Student: An asparagine sits in a short loop between a strand and a helix on our target, pyrroloquinoline quinone biosynthesis protein D from Nocardia. A nanobody is modelled against that patch.

The target sequence: MTVSEASVPRLRAGVRLARDAARGDLALLPEGVVVLNDTAAAVLALCDGSSSVGRIVERLAAEYDGVRMTDVSELLERLARRRVVALDG

The starting nanobody: QVQLVESGGGLVQPGGSLRLSCAASGFSLGRYEMYWVRQAPGKGPEWLSHMRGKGGTAKYTDSVKGRFTISRDNAKNTLYLQMNSLKPDDTAVYYCVANKAFGLPEYYWGQGTQVTVSS

A model of the two together, with the target as the first chain:
């Protein structure tokens, strides 16, 4: 699947974001858990089904240096394959 | 290619201080999430401190909070761990660990540097 700046990501049904003292940031799925780093969790927190990838990158650039559209798009493609996010559009 | 080289470990008496360095090559520190992890004999890895890709935000585990300080020098592409008020329980191999920001966890590890706290 190909993610573009116009794609609109959202968490898939049944997915919740959580933080665990031992494991850090997590995406909880009905079938399991995906461990996240801090920046991947920040991307997912903005996946509200209303914001395009382009908008998400813009908002992340306010907090992080060197945010690249290609890095965020690649992350979202991987998360979609893991059934964490869906892309509308 | 990503490489991480730790230095600055050694033998120190209780109450003493050390500063560990992690020289990074093959990437800019600002594009990676950076960590210090230690492993004591017979124990699992303990993730001590975490620094985001953008500026000075740092997190610490309770066992080192207030005693250890993570920092970085972007011009030298080097991560630091200042360790103060060292205790025998701090004896371990200390690793610099990196994970690309805006990626899934694929960690790169340095070779480690030994810290021994003993009288």
């Amino acid at each position: 699947m190909t993610v573009s700046e116009a794609s609109v990501p959202r968490l898939r049904a049944g997915v919740r974001l959580a933080r665990d003292a031992a494991r850090g940031d997590l995406a909880l799925l009905p079938e399991g858990v995906v461990v996240l780093n801090d920046t991947a969790a920040a991307v997912l927190a903005l996946c509200d089904g209303s914001s395009s990838v382009g908008r998400i990158v813009e908002r992340l650039a306010a907090e992080y240096d060197g945010v690249r559209m290609t890095d965020v798009s690649e992350l979202l493609e991987r998360l979609a394959r893991r059934r964490v996010v869906a892309l509308d559009g | 290619q990503v490489q991480l080289v730790e230095s600055g470990g050694g033998l120190v008496q209780p109450g003493g201080s050390l500063r560990l360095s992690c020289a990074a090559s093959g990437f800019s520190l600002g594009r990676y999430e950076m960590y210090w992890v230690r492993q004591a004999p017979g124990k699992g890895p303990e993730w001590l401190s975490h620094m985001r890709g953008k500026g000075g935000t740092a997190k610490y585990t309770d066992s080192v909070k207030g005693r250890f300080t993570i920092s970085r020098d972007n011009a030298k592409n080097t991560l630091y761990l200042q360790m103060n008020s060292l205790k025998p329980d701090d004896t371990a191999v200390y690793y610099c660990v990196a994970n690309k920001a805006f990626g899934l966890p694929e960690y790169y590890w340095g070779q480690g540097t030994q810290v021994t706290v003993s009288s």

How do they meet?

Tutor: That asparagine, target N37, hydrogen-bonds with the binder's CDR3. Nearby are the target's acidic D38 and a hydrophobic patch around V43, L60, Y64 and V67. Every structure and binding effect we discuss is computed, not measured. Numbering runs sequentially along each chain, without an antibody scheme. Swaps are always in the binder, and each mutant is compared with the parent sequence, the best design so far.

Student: Binder P105 rests on target V35 and L36. What does P105M do?

Tutor: It is predicted to weaken binding greatly. The mutant has no reliable pose, so contacts can't explain why, though proline's rigidity may help shape CDR3.

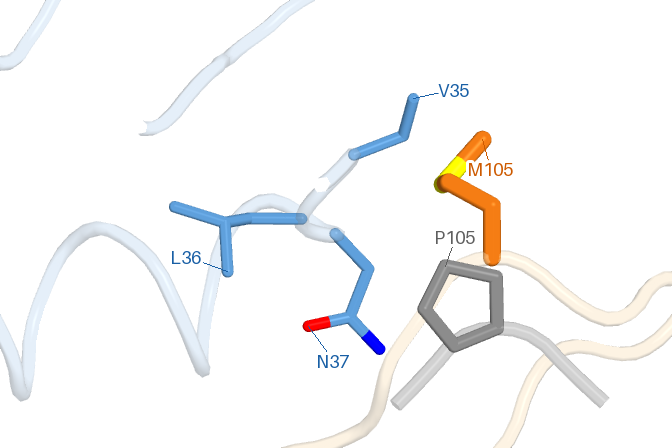
P105M beside target V35, L36 and N37, with the old side chain gray, the new one orange and the target's residues blue. The close-ups each come from a single predicted structure, whose polar contacts are dashed; the text goes by what most predictions agree on, which may be fewer bonds.

Student: What about R52H with F102N? R52 salt-bridges to target D38 and touches Y64, while F102 lies against target T39 and the hydrophobic patch.

Tutor: The pair is computed to be strongly unfavorable. No dependable complex emerges. Losing the phenyl ring could be costly, but the swaps can't be separated.

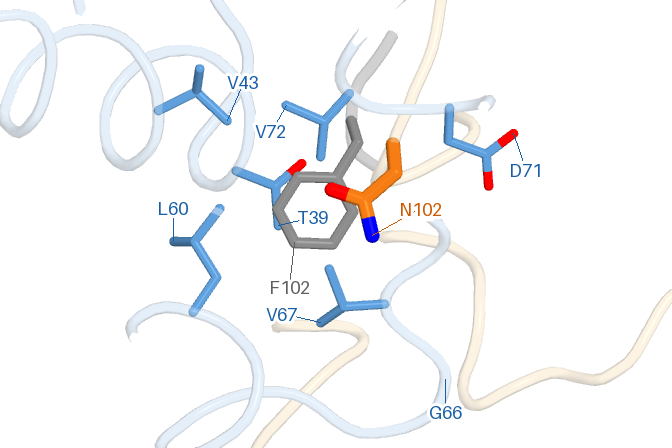
F102N laid onto the parent's pose, near target T39, V43, L60 and V67.

Student: Take K54R with G103Q. K54 touches target E63 and Y64 and hydrogen-bonds to A62's backbone. G103's backbone bonds to target N37.

Tutor: These are predicted to strengthen binding, and both enter the parent sequence. R54 only grazes target E63 and Y64, and Q103 keeps the backbone bond. Binder F102 gains contact with target D71, while binder K100 and E106 lose salt bridges. The contacts don't readily explain the gain.

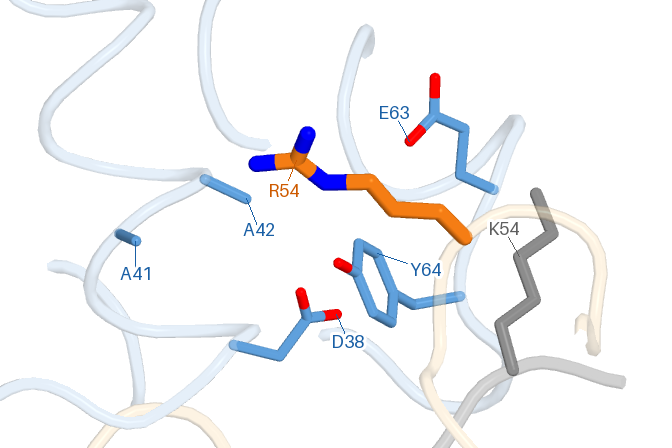
K54R with the old binder laid onto the new pose, near target D38, E63 and Y64.

Student: And E33T with R52H? E33 hydrogen-bonds to the target backbone at D38 and T39, and to T39's side chain. R52 pairs with target D38 but lies near positive R19.

Tutor: Binding is predicted to weaken sharply, and the pose is uncertain. Threonine may be too short for glutamate's bonds, although histidine could contribute.

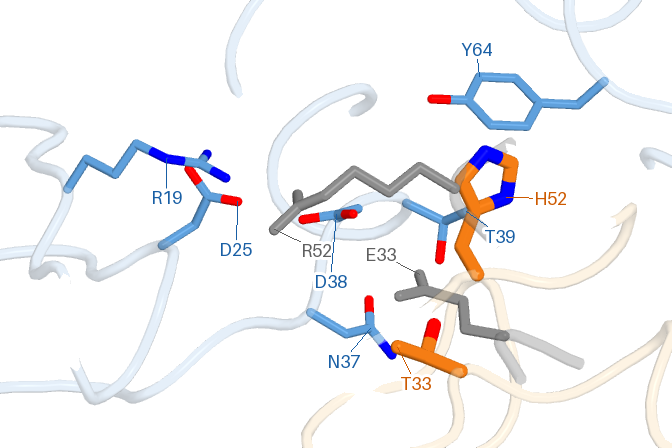
E33T and R52H near target R19, N37, D38 and T39.

Student: Suppose R52V alone removes that arginine from between target D38 and R19?

Tutor: That is computed to be favorable, and V52 is carried forward. Valine sits against target Y64, and binder K59 regains a salt bridge to target D38. A small neutral side chain probably relieves repulsion from R19 while lysine takes over the charge pairing.

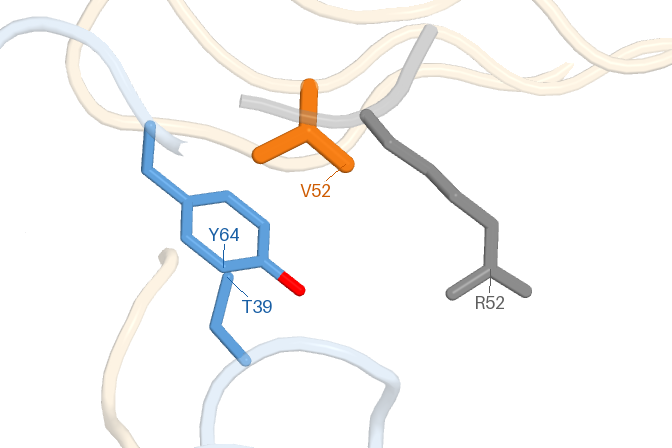
R52V with the old binder laid onto the new pose, beside target T39 and Y64.

Student: E33D keeps the charge facing target D38 and T39. How does it fare?

Tutor: It is computed to be very unfavorable, with no trustworthy pose. Backbone NH groups at the start of a helix welcome a carboxylate, and aspartate, one carbon shorter, probably can't reach these.

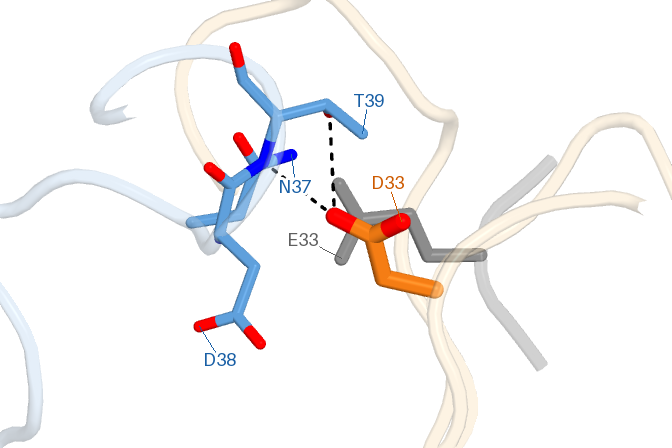
E33D beside target N37, D38 and T39.

Student: What of F102N with L104F? F102 covers the hydrophobic patch, and L104 touches target V34 and L75.

Tutor: Together they are predicted to weaken binding severely. The binder can't be placed reliably. A polar group at 102, extra bulk at 104, or both may be responsible.

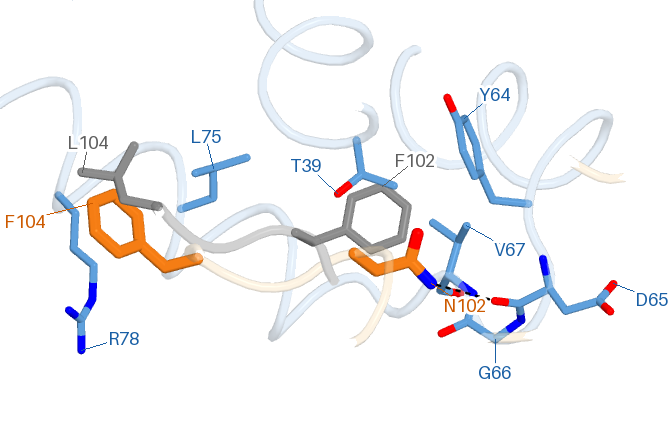
F102N and L104F near target T39, Y64, V67, L75 and R78.

Student: Consider F102I with P105N. The ring touches target T39, V43, Y64 and V67, and the proline lies along target V35 to N37.

Tutor: This mutant is computed to be far less favorable. I102 loses target Y64 and reaches D71, V72 and L75, while N105 merely brushes target V35 and R82. Either loss of packing could matter.

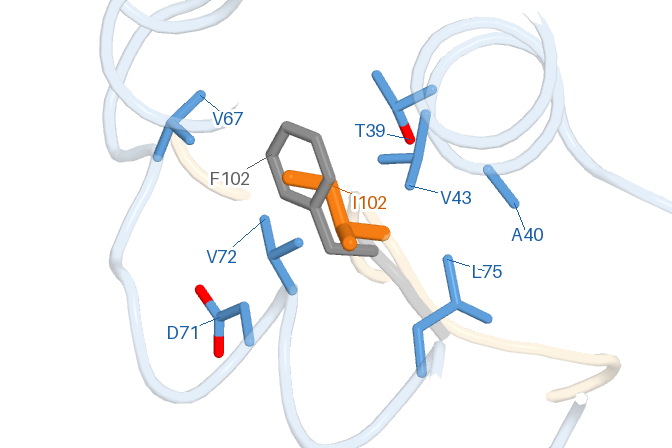
F102I among target T39, V43, V67, D71, V72 and L75.

Student: And F102I on that same patch with Y35P? Binder Y35 only skims target N37.

Tutor: The combination is predicted to weaken binding greatly. I102 keeps its backbone bond to target T39 but stops packing against T39, V43 and Y64. P35 has no lasting contact. Isoleucine may fit poorly, and proline may distort the binder's strand.

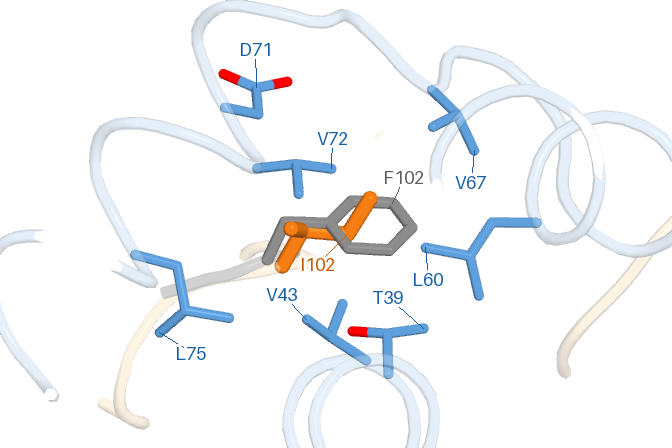
F102I near target T39, V43, L60, V67 and L75.

Student: V52 leans on target Y64. What happens with V52E?

Tutor: It is computed to be unfavorable. Glutamate leaves Y64 for target D38, putting like charges together. With target R19 also nearby, either charge here may meet some repulsion.

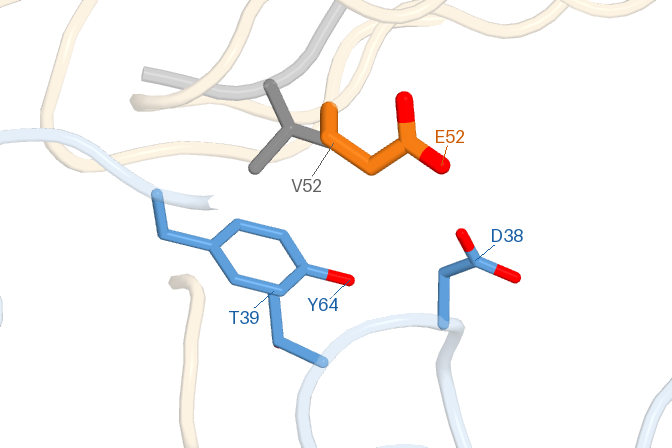
V52E beside target D38, T39 and Y64.

Student: How about Y35D with G55A? Y35 grazes target N37, and G55's backbone bonds to target D65.

Tutor: Predicted binding is about unchanged, so the parent sequence stays. Neither new residue holds a steady contact, but binder R72 gains a salt bridge to target D65, perhaps offsetting the lost bond.

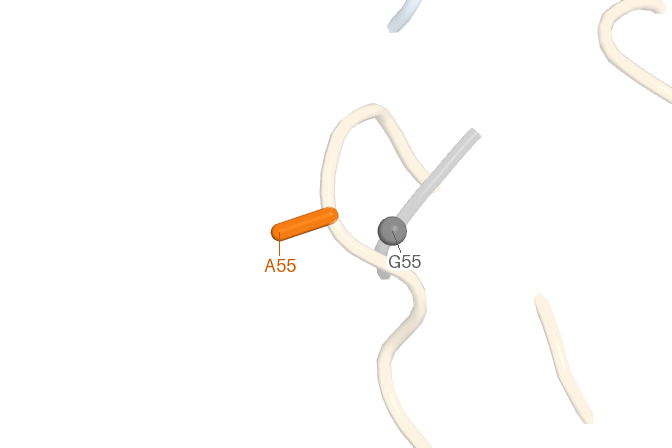
G55A with the old binder laid onto the new pose and no target residue close enough to draw.

Student: N99 hydrogen-bonds to target N37, and A101 touches target T39. What do N99D and A101Q do?

Tutor: They are predicted to strengthen binding, and both join the parent sequence. The old contacts persist, Q101 adds a bond to target D65's backbone, and binder R54 gains bonds to the target backbone at A62 and Y64. A closer hold on that stretch may explain it, though neither swap is isolated.

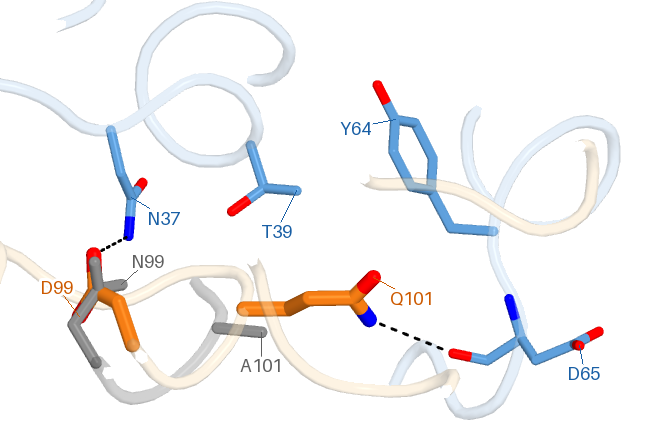
A101Q and N99D beside target N37, T39, Y64 and D65.

Student: What about L104W with P105Y? L104 now touches target L75 and R78, and P105 still follows target V35 to N37.

Tutor: That pair is computed to be highly unfavorable. W104 spreads onto target V34, L36, N37 and L79 as well, but Y105 makes only glancing contacts. Losing proline may outweigh the added packing, or the large rings may strain CDR3.

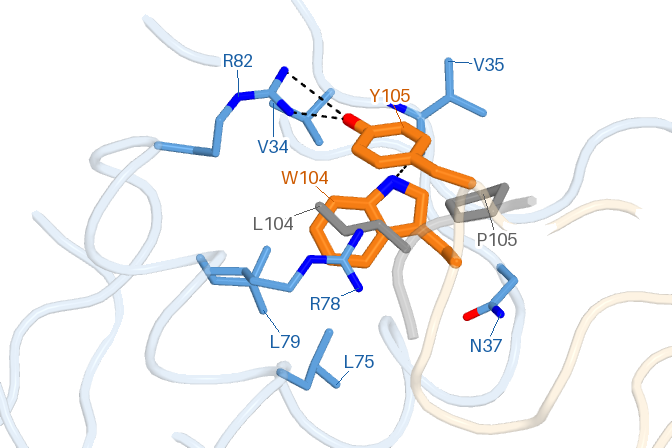
L104W and P105Y near target V34, V35, L75, R78 and R82.

Student: And G53P with L104Q? G53 lightly touches target E63 and Y64, and L104 has those L75 and R78 contacts.

Tutor: Binding is predicted to weaken substantially. The pose shifts, P53 has no stable contact, and Q104 trades leucine's packing for a backbone bond to target N37. Binder E33 also loses its bond to target D38's backbone. A stiffened CDR2 or lost hydrophobic contact could be the cause.

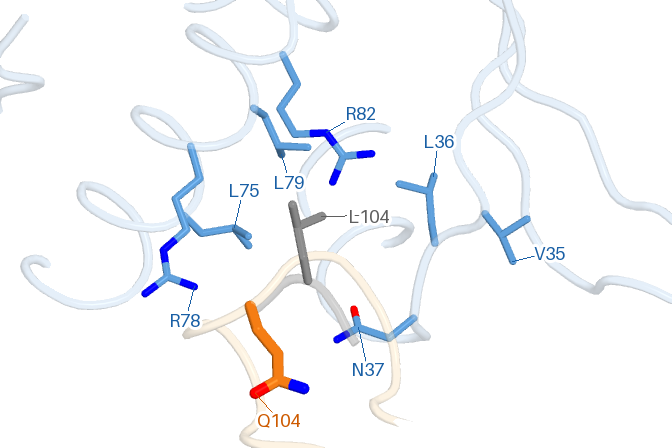
L104Q near target V35, N37, L75 and R78.

Student: Q101 touches target T39 and bonds to D65's backbone. Does Q101M matter?

Tutor: It is computed to be roughly neutral, so Q101 stays. Methionine keeps T39 and exchanges the hydrogen bond for packing against target Y64, apparently an even trade.

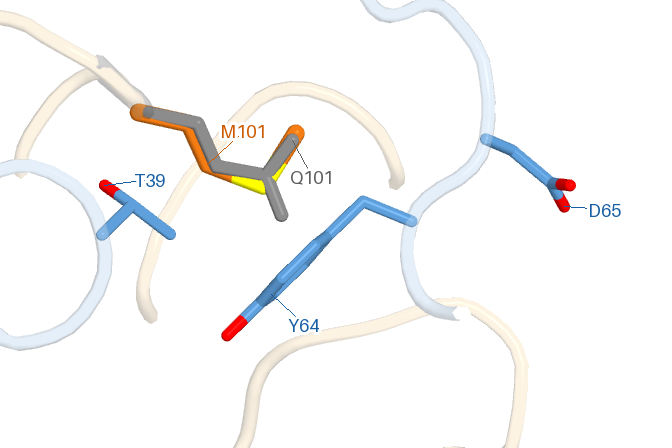
Q101M beside target T39, Y64 and D65.

Student: Take K59A with D99Q. K59 salt-bridges to target D38, and D99 bonds to target N37.

Tutor: These are predicted to weaken binding by a wide margin. Alanine loses the bridge. Q99 still bonds to N37, but binder K100's backbone no longer does. Both losses are plausible causes.

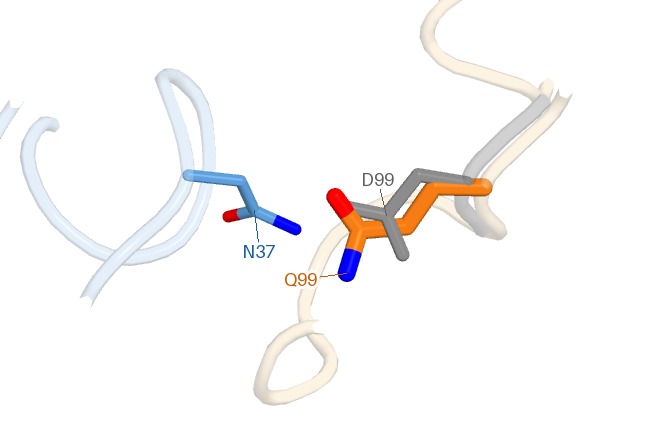
D99Q beside target N37.

Student: What about E33Q with F102Y? E33 bonds to the start of the target helix at D38 and T39, and F102 covers the hydrophobic patch.

Tutor: The mutant is computed to be strongly unfavorable. Q33 keeps the hydrogen bonds, while Y102 loses target L60 and Y64 and touches D71. A neutral amide may cap the helix less well, or the patch may resist a hydroxyl.

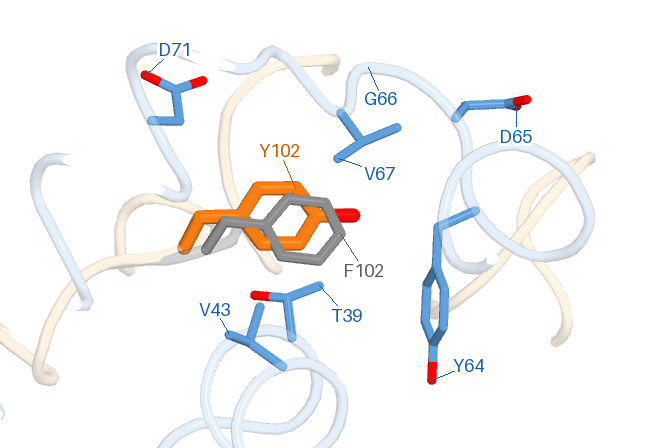
F102Y among target T39, V43, Y64, V67 and D71.

Student: And R54K with Q101M? R54 now bonds along the target backbone from A61 to Y64 and salt-bridges to D65. Q101 contacts target T39 and D65.

Tutor: Little change in binding is predicted, and neither swap is kept. K54 loses the bridge and some hydrogen bonds but lies along target A62 to D65, while M101 touches target Y64. Packing may compensate for the polar contacts.

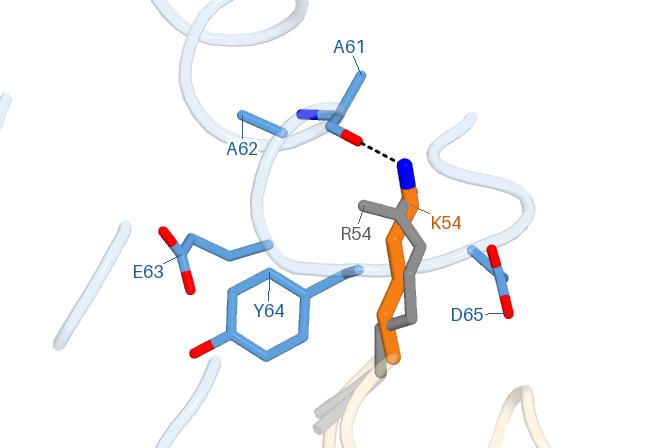
R54K beside target A61, A62, E63, Y64 and D65.

Student: Which design comes out best overall?

Tutor: The one carrying R52V, K54R, N99D, A101Q and G103Q. Together they are predicted to strengthen binding greatly over the start, with a confidently modelled interface.

Its sequence: QVQLVESGGGLVQPGGSLRLSCAASGFSLGRYEMYWVRQAPGKGPEWLSHMVGRGGTAKYTDSVKGRFTISRDNAKNTLYLQMNSLKPDDTAVYYCVADKQFQLPEYYWGQGTQVTVSS

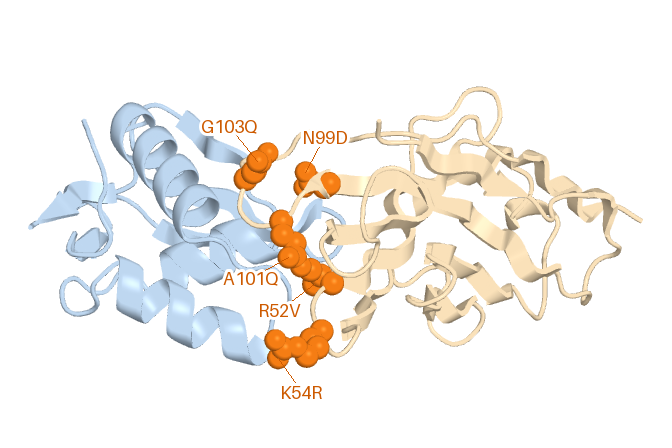
The whole final complex, with the target pale blue, the binder pale orange and side chains that differ from the start as orange spheres.

Student: So what does this target want from a binder?

Tutor: The predictions favor glutamate at binder position 33, reaching the target backbone at D38 and T39, and proline at 105, against target V35 to N37. Single swaps support both. They also favor phenylalanine at 102 on the hydrophobic patch, leucine at 104 against target L75 and R78, and lysine at 59 opposite target D38, although that evidence comes from paired swaps.

Around this core, they favor small, neutral valine at binder position 52, with D99 and the CDR3 backbone bonding to target N37. There is latitude for arginine or lysine at binder position 54, and glutamine or methionine at 101.

In the binder, the predictions argue against shortening E33, replacing P105 or putting an acid at 52. Less directly, they discourage polar or branched replacements for F102, polar or bulky ones for L104, and new prolines at 35 or 53.